Researcher: How does the starting antibody Fv sit on its target, tubulin-specific chaperone A from Fungi incertae sedis?

Target: MSTIQRHLEIKTGVVKRIYKEGLYYIKEKDQQQAKIDKMVENGEDEYDIKKQREVLDETLRMIPDGKKRLAAAYQELQTLVLQNAEEPSVNATKEFKNASELLKEIEL

Starting design: VH: QVQLVQSGAEVKKPGASVKVSCKASGYLVEEYYTHWVRQAPGQGLEWIGEFLALLSLLNYNEKFKSKATMTVDTSTNTAYMELSSLRSEDTAVYYCASPDAATGDYGMYYWGQGTLVTVSS VL: DIQMTQSPSSLSASVGDRVTITCSASSSVLSNYWYQQKPGKAPKLLIYDTDKLQSGVPSRFSGSGSGTDYTFTISSLQPEDIATYYCQQVPGRLITFGQGTKVEIK

Structure prediction before any mutation:
């Protein structure tokens, strides 16, 4: 495995990880909102509801931070892919193909 | 070949600081997450945090946020963790670890040999 | 703040026995990992991403689970499997280890 192939593999992994983290926090936001809505519908204690809204606020802050992290990691991977797009020893490798496919699947 | 080699054992007094090094071979240390994990004598594993220097991404276990500082020196391909205001309960073996490039996940596939830090009066 | 429980804290079993270790979290986690640690050694990754076997790890080791509950299994305990086992959970961006399970041969 060449140094460029290794770097493609690493940066692809970083992008995948940060992307998966973003999906996790969006899911947690939706689940926490649904939990709060049910507590309100059931007339649960106001202090308990306030506590759950504080949890939701923490999750909501993670989403824009995660988008910023994803954009930075995406740009690093994209730069490496573009720099090697015309290099046959790299552009035919699975690492290059995996990186290219991931970049197509992710919308910033 | 990926390899992580850590600095030697340290003996410190309470209130001092210690800086543990983790020299990486087989990859550029700034392009991978470096994890730090500790294990007090007879105790379990405790995640301290991780650092990706290329993008300046830091994640700390809240317990260690004011205790530990993670850095990287790209010129020597070495990761560092500095522990401040040492107390006797900070006595532990400290490990660095890294993910595997092929999986791109949260697993700790490569581990340093560990650095014993002993804090005693 | 996620709460994690690894059970049991220790067990004693015979060679050939099926051994099961569980790891539970107070909320859903992103992924789960299992490590083996022998005395005086760094931990060794056995199972990554919940159920995937690391290269060079015997097939008697396996993992399963989803959401909050994860399981690690040794299908037929061998003498060389004496060790402490740790689960790792990943709730979002954070990493947490279980308390460990010491496995002994009786």
């Amino acid at each position: 495995m060449s140094t460029i192939q290794r770097h493609l593999e690493i940066k692809t992994g970083v992008v995948k990880r940060i992307y998966k983290e973003g999906l996790y926090y969006i899911k947690e936001k939706d689940q926490q909102q649904a939990k709060i809505d049910k507590m309100v519908e059931n007339g649960e204690d106001e202090y308990d509801i306030k506590k759950q809204r504080e949890v939701l606020d923490e999750t909501l802050r993670m989403i824009p931070d995660g988008k910023k992290r994803l954009a930075a990691a995406y740009q690093e991977l994209q730069t490496l892919v573009l720099q090697n797009a015309e290099e046959p020893s790299v552009n035919a490798t699975k690492e290059f193909k995996n990186a290219s496919e991931l970049l197509k699947e992710i919308e910033l | 070949q990926v390899q992580l080699v850590q600095s030697g054992a340290e003996v410190k007094k309470p209130g001092a600081s210690v800086k543990v090094s983790c020299k990486a071979s087989g990859y550029l240390v700034e392009e991978y997450y470096t994890h730090w994990v500790r294990q007090a004598p007879g105790q379990g594993l405790e995640w301290i945090g991780e650092f990706l220097a290329l993008l300046s991404l830091l994640n700390y276990n809240e317990k260690f946020k004011s205790k530990a500082t993670m850095t990287v020196d790209t010129s020597t391909n070495t990761a560092y963790m500095e522990l401040s205001s040492l107390r006797s309960e900070d006595t532990a073996v400290y490990y660095c670890a890294s993910p595997d490039a092929a999986t791109g996940d949260y697993g700790m596939y490569y581990w340093g040999q560990g650095t014993l830090v002993t804090v005693s009066s | 703040d996620i709460q994690m429980t690894q059970s049991p804290s220790s067990l004693s079993a015979s060679v050939g026995d099926r051994v099961t270790i569980t790891c539970s979290a107070s909320s859903s986690v992103l992924s789960n990992y299992w490590y083996q640690q022998k005395p005086g050694k760094a931990p060794k990754l056995l199972i990554y991403d919940t159920d995937k076997l690391q290269s060079g790890v015997p097939s008697r080791f396996s993992g399963s689970g989803s959401g909050t509950d994860y399981t690690f299994t040794i299908s037929s305990l061998q003498p060389e499997d004496i060790a402490t086992y740790y689960c790792q959970q990943v709730p979002g961006r954070l990493i947490t280890f279980g308390q460990g399970t010491k496995v002994e041969i009786k």

Modeller: Every structure and binding effect here is a computed estimate awaiting experimental confirmation. Numbering is sequential along each chain; H: marks heavy, L: light, and target residues have no prefix.

The Fv lies against a helical surface. H:E31 and H:Y32 cover I10, H:L52 and H:L55 meet V14, and H:E50 forms a salt bridge with R17. H:Y106 hydrogen-bonds to E21, while the light chain reaches Y24, Y25 and D65.

Researcher: What does L:R93->Y do in CDR-L3?

Modeller: It is predicted to be harmful, so arginine stays. Tyrosine still touches E21 and M62 but loses the D65 salt bridge and the backbone hydrogen bond to Y25. Those bonds apparently outweigh any repulsion between arginine and nearby R69.

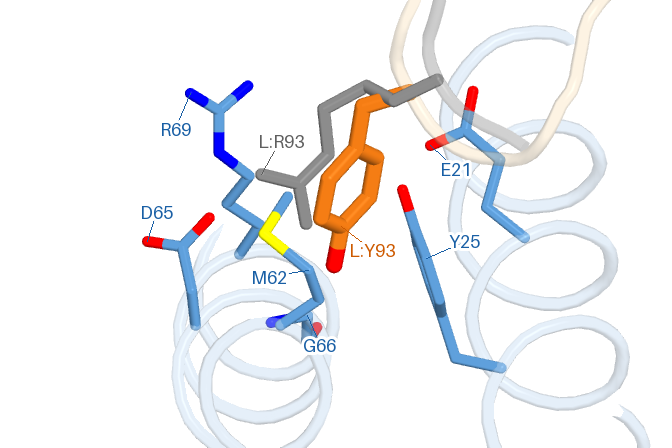
L:R93->Y beside E21, Y25, M62, D65 and R69, with the old side chain gray, the new orange and target residues blue. Each close-up shows one of several predicted models, with close polar atoms joined by dashes; the discussion ignores those that don't recur across predictions.

Researcher: And L:P91->Y, in the same loop?

Modeller: It scores above the start and becomes the incumbent. Both residues only graze Y24 and Y25, and some contacts elsewhere disappear, so the interface doesn't explain the gain.

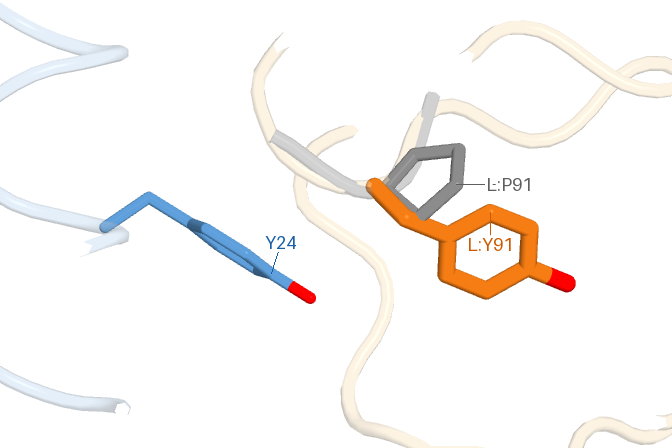
L:P91->Y near Y24.

Researcher: What about H:A101->G in CDR-H3?

Modeller: It is predicted to be harmless, leaving the incumbent in place. Alanine rests against I10, whereas glycine just brushes E9 and I10. The methyl group seems dispensable, though a new H:G104 backbone bond to K20 may compensate.

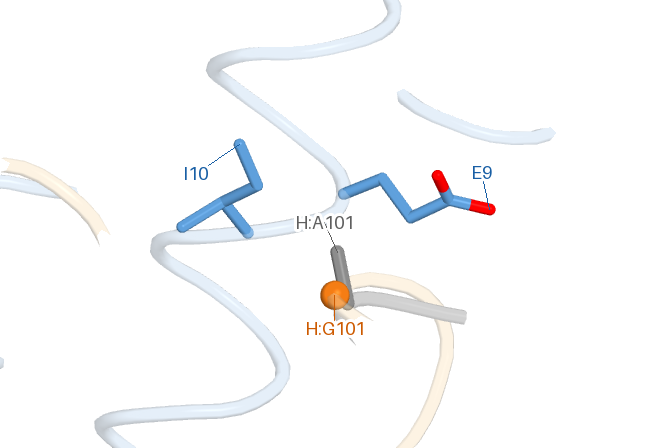
H:A101->G beside E9 and I10.

Researcher: Does H:A53->S matter in CDR-H2?

Modeller: It scores level with the incumbent and isn't kept. Neither residue holds a lasting target contact, so the hydroxyl finds no partner there.

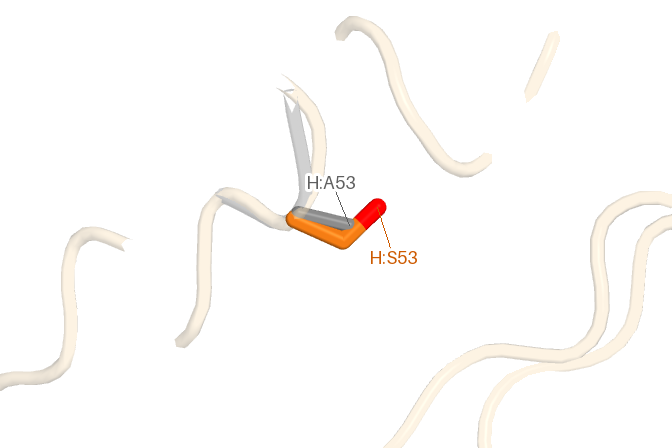
H:A53->S, with no target residue close enough to draw.

Researcher: How does H:L28->I fare in CDR-H1?

Modeller: It is computed to be neutral, and leucine remains. Its marginal contact with H7 disappears with isoleucine, evidently at little cost.

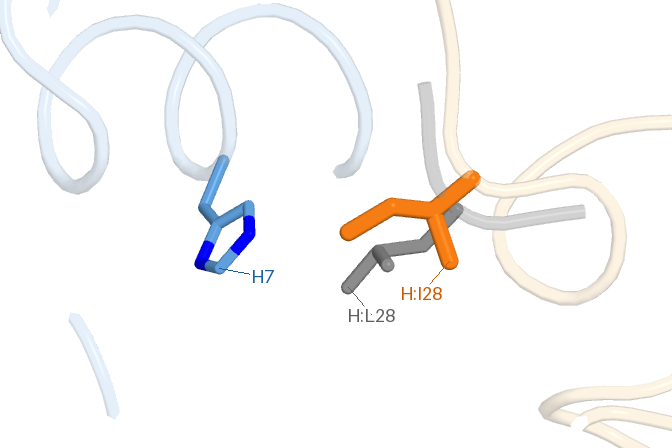
H:L28->I near H7.

Researcher: What happens with L:G92->W in CDR-L3?

Modeller: That edit is computed to be unfavorable and is dropped. Glycine skims E21, Y24 and Y25, while tryptophan presses against Y24, Y25, E28, T59 and M62. However, hydrogen bonds vanish between L:R93 and Y25, H:N59 and R69, and H:E31 and H7. The large ring may shift the fit more than its packing repays.

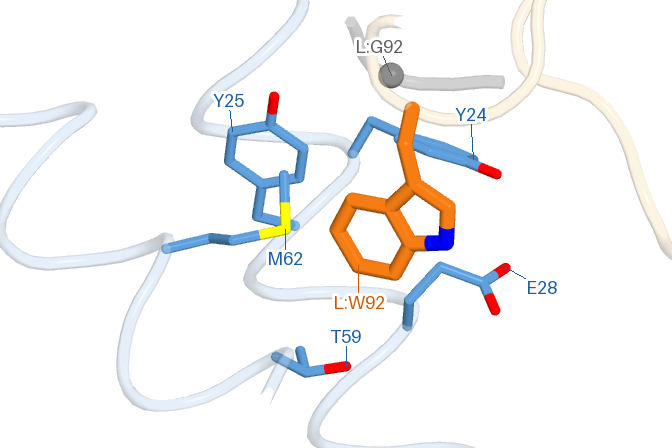
L:G92->W among Y24, Y25, E28, T59 and M62.

Researcher: And H:L58->Y in CDR-H2?

Modeller: It scores about the same, so the incumbent stands. A faint contact with R69 becomes a backbone hydrogen bond, but leucine makes that bond in the starting design too. It needs no aromatic ring.

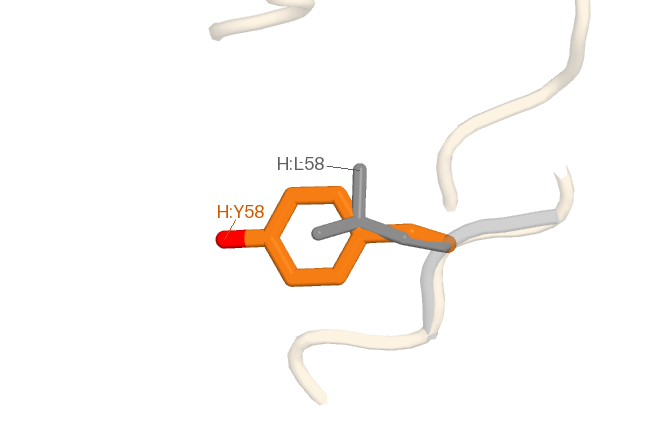
H:L58->Y, with no target residue within drawing range.

Researcher: What does H:P99->V do in CDR-H3?

Modeller: It is predicted to be helpful, giving a new incumbent that also carries L:Y91. Neither residue steadily touches the target. Elsewhere, H:E31 trades its H7 hydrogen bond for an R6 salt bridge and packing against I10, while H:Y32 leaves I10 and H:L52 leaves V14. Releasing proline's backbone constraint may let the loops settle differently.

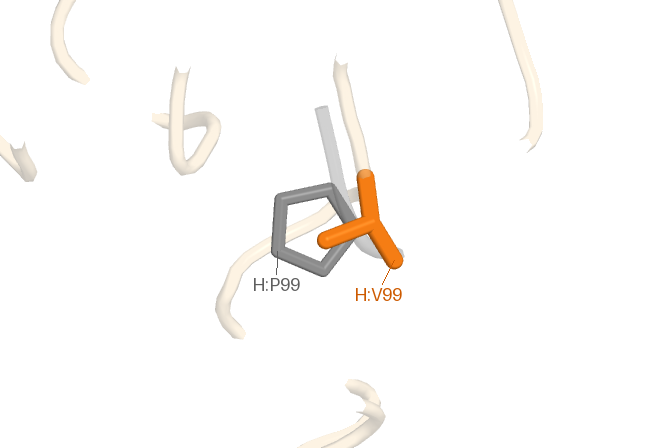
H:P99->V, with no target residue near enough to show.

Researcher: What about reverting with L:Y91->P?

Modeller: That is predicted to be harmless, though tyrosine is retained. Its backbone now hydrogen-bonds to Y25; proline loses that bond, while H:N59 gains one to R69. Tyrosine's earlier advantage isn't evident with H:V99 present.

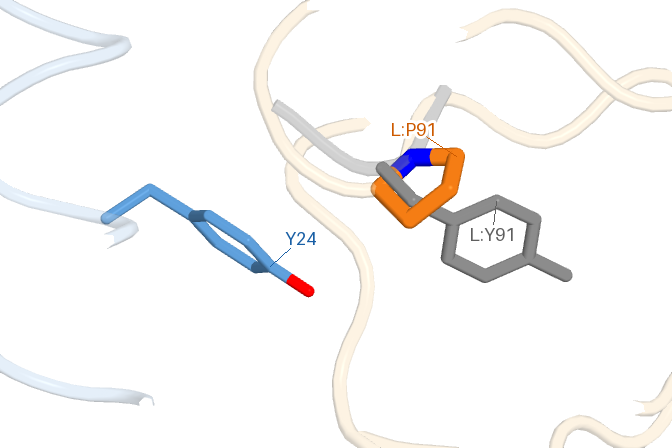
L:Y91->P near Y24.

Researcher: And L:L30->P in CDR-L1?

Modeller: It scores below the incumbent, so leucine stays. Both residues lie against Y24. Despite new hydrogen bonds elsewhere, the backbone bonds from L:Y91 to Y25 and H:L58 to R69 go, as does H:L55's contact with E76. Proline may constrain this loop awkwardly.

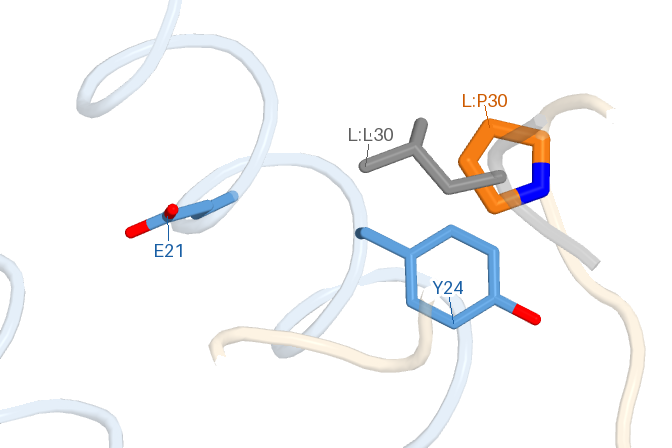
L:L30->P beside E21 and Y24.

Researcher: How does L:G92->N fare?

Modeller: It is computed to be neutral and isn't adopted. Asparagine reaches M62, which glycine doesn't, so there seems to be room for a modest side chain. The contacts lost elsewhere match those lost with L:L30->P, so such losses alone can't explain that penalty.

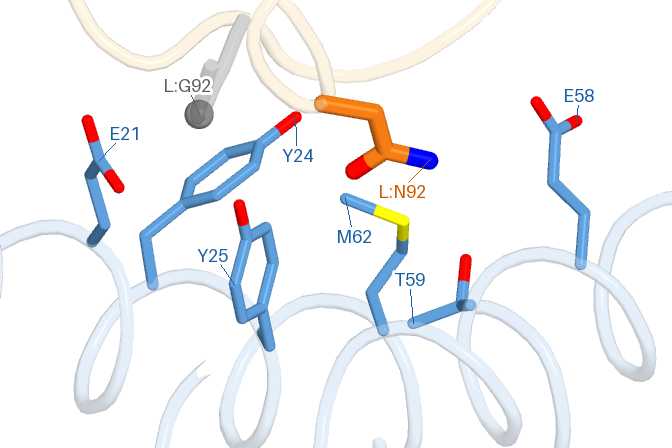
L:G92->N near E21, Y24, Y25 and M62.

Researcher: What about H:A101->Q?

Modeller: It is predicted to be harmful and is discarded. Alanine now lightly touches I10, G13 and V14. Glutamine leans into I10 and V14, but H:L54 loses H7, and H:L55 loses K11 and E76. The longer polar side chain may crowd this hydrophobic patch.

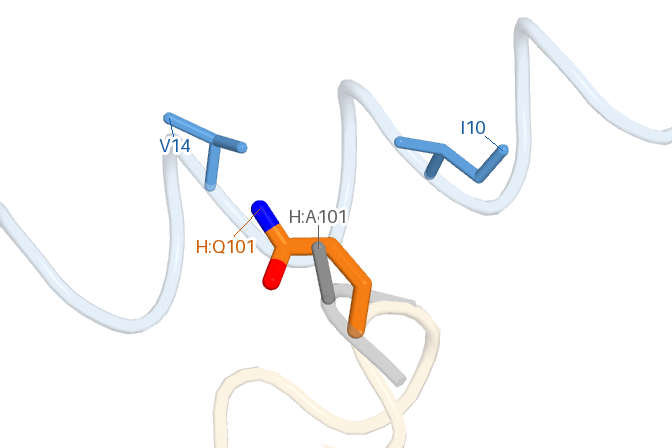
H:A101->Q against I10 and V14.

Researcher: And L:Y91->L?

Modeller: It scores level with the incumbent, which is unchanged. Leucine only brushes Y24 and Y25 and lacks the Y25 backbone bond, again suggesting that bond is optional.

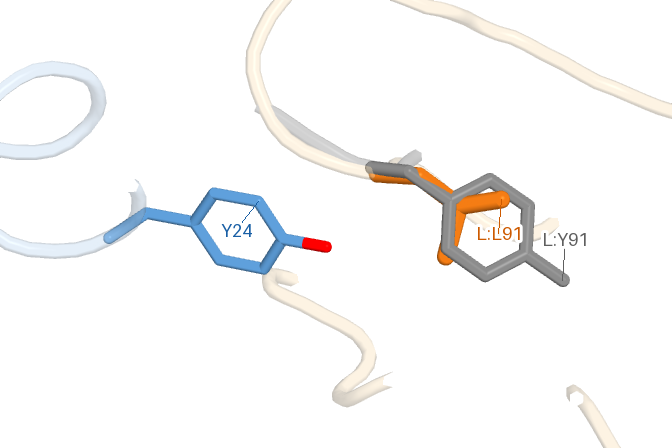
L:Y91->L near Y24.

Researcher: What does H:L54->I do in CDR-H2?

Modeller: It is predicted to be harmless but isn't carried forward. Both isomers sit against H7 and I10, so either hydrophobic shape seems to serve.

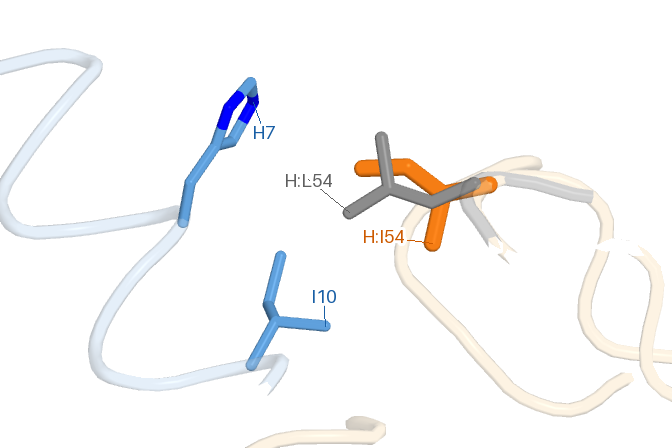
H:L54->I against H7 and I10.

Researcher: How about H:A101->F?

Modeller: This is computed to be unfavorable, and alanine stays. Phenylalanine keeps no stable target contact. H:D100 loses its R6 salt bridge and H:A102 leaves E9 and I10, although H:D105 gains a salt bridge to K20. Together with glutamine and glycine, this suggests that size is the constraint here.

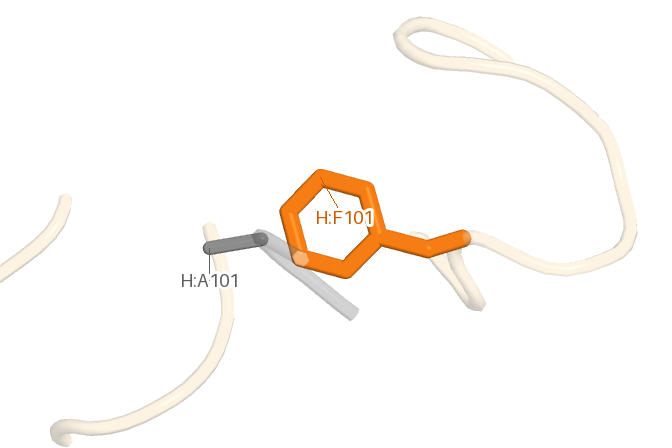
H:A101->F, with the old binder laid onto the new pose and no target residue close enough to draw.

Researcher: And its neighbour, H:A102->S?

Modeller: It scores about the same and isn't kept. Serine preserves alanine's packing against E9 and I10 and adds a hydrogen bond to R6, perhaps just repaying the cost of taking its hydroxyl out of water.

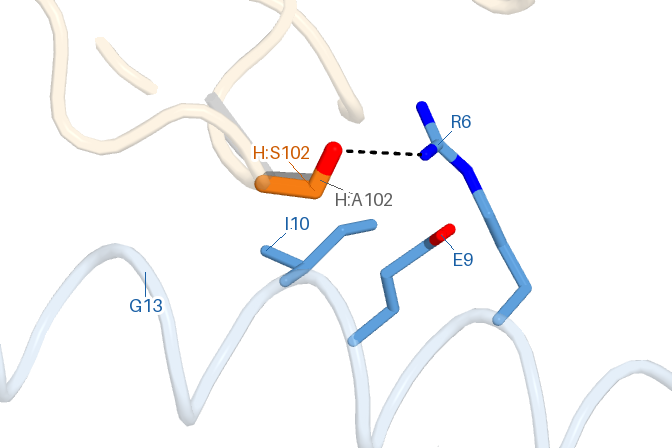
H:A102->S beside R6, E9, I10 and G13.

Researcher: What does H:Y106->W do in CDR-H3?

Modeller: It is computed to be neutral, so tyrosine remains. Tryptophan also lies against R17 and E21 and hydrogen-bonds to E21, while extending to K20. Either ring offers a flat face and a hydrogen-bond donor.

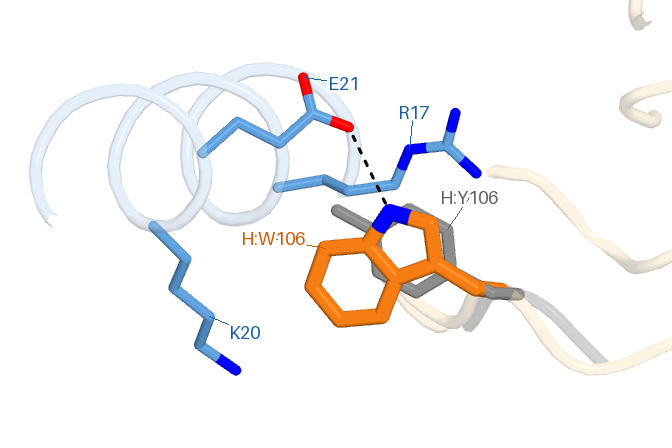
H:Y106->W beside R17, K20 and E21.

Researcher: Which design is best overall?

Modeller: The one carrying L:P91->Y and H:P99->V. It scores far above the start, and its interface is confidently predicted.

Final design: VH: QVQLVQSGAEVKKPGASVKVSCKASGYLVEEYYTHWVRQAPGQGLEWIGEFLALLSLLNYNEKFKSKATMTVDTSTNTAYMELSSLRSEDTAVYYCASVDAATGDYGMYYWGQGTLVTVSS VL: DIQMTQSPSSLSASVGDRVTITCSASSSVLSNYWYQQKPGKAPKLLIYDTDKLQSGVPSRFSGSGSGTDYTFTISSLQPEDIATYYCQQVYGRLITFGQGTKVEIK

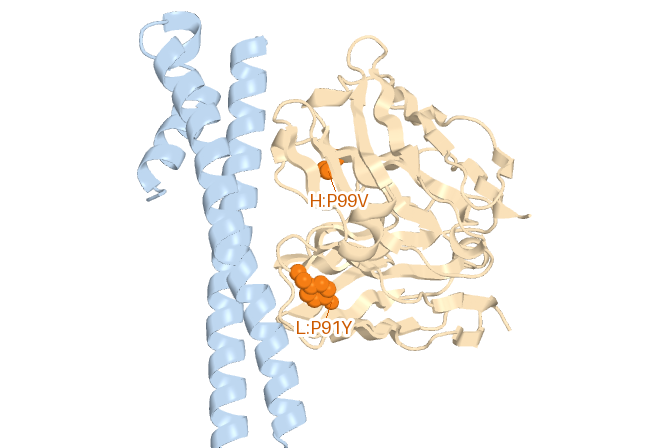
The final complex, with the target pale blue, the binder pale orange and side chains differing from the start as orange spheres.

Researcher: What does this target want from a binder?

Modeller: The predictions favor complementary charges: acidic H:E31 and H:D100 for R6, H:E50 for R17, and basic L:R93 for D65. Of these, only the arginine is tested by an edit.

They also favor aliphatic side chains at H:54 and H:55 along H7, I10, K11 and V14, an aromatic donor at H:106 for R17 and E21, and leucine at L:30 against Y24. Small residues suit H:101 and H:102 near I10. Valine is preferred to proline at H:99, probably indirectly, while L:91 is tolerant once that valine is present.

They disfavor bulk at H:101, tryptophan at L:92, proline at L:30 and tyrosine at L:93. Extra contact at an edited position can cost contacts elsewhere, so judge the whole modelled interface.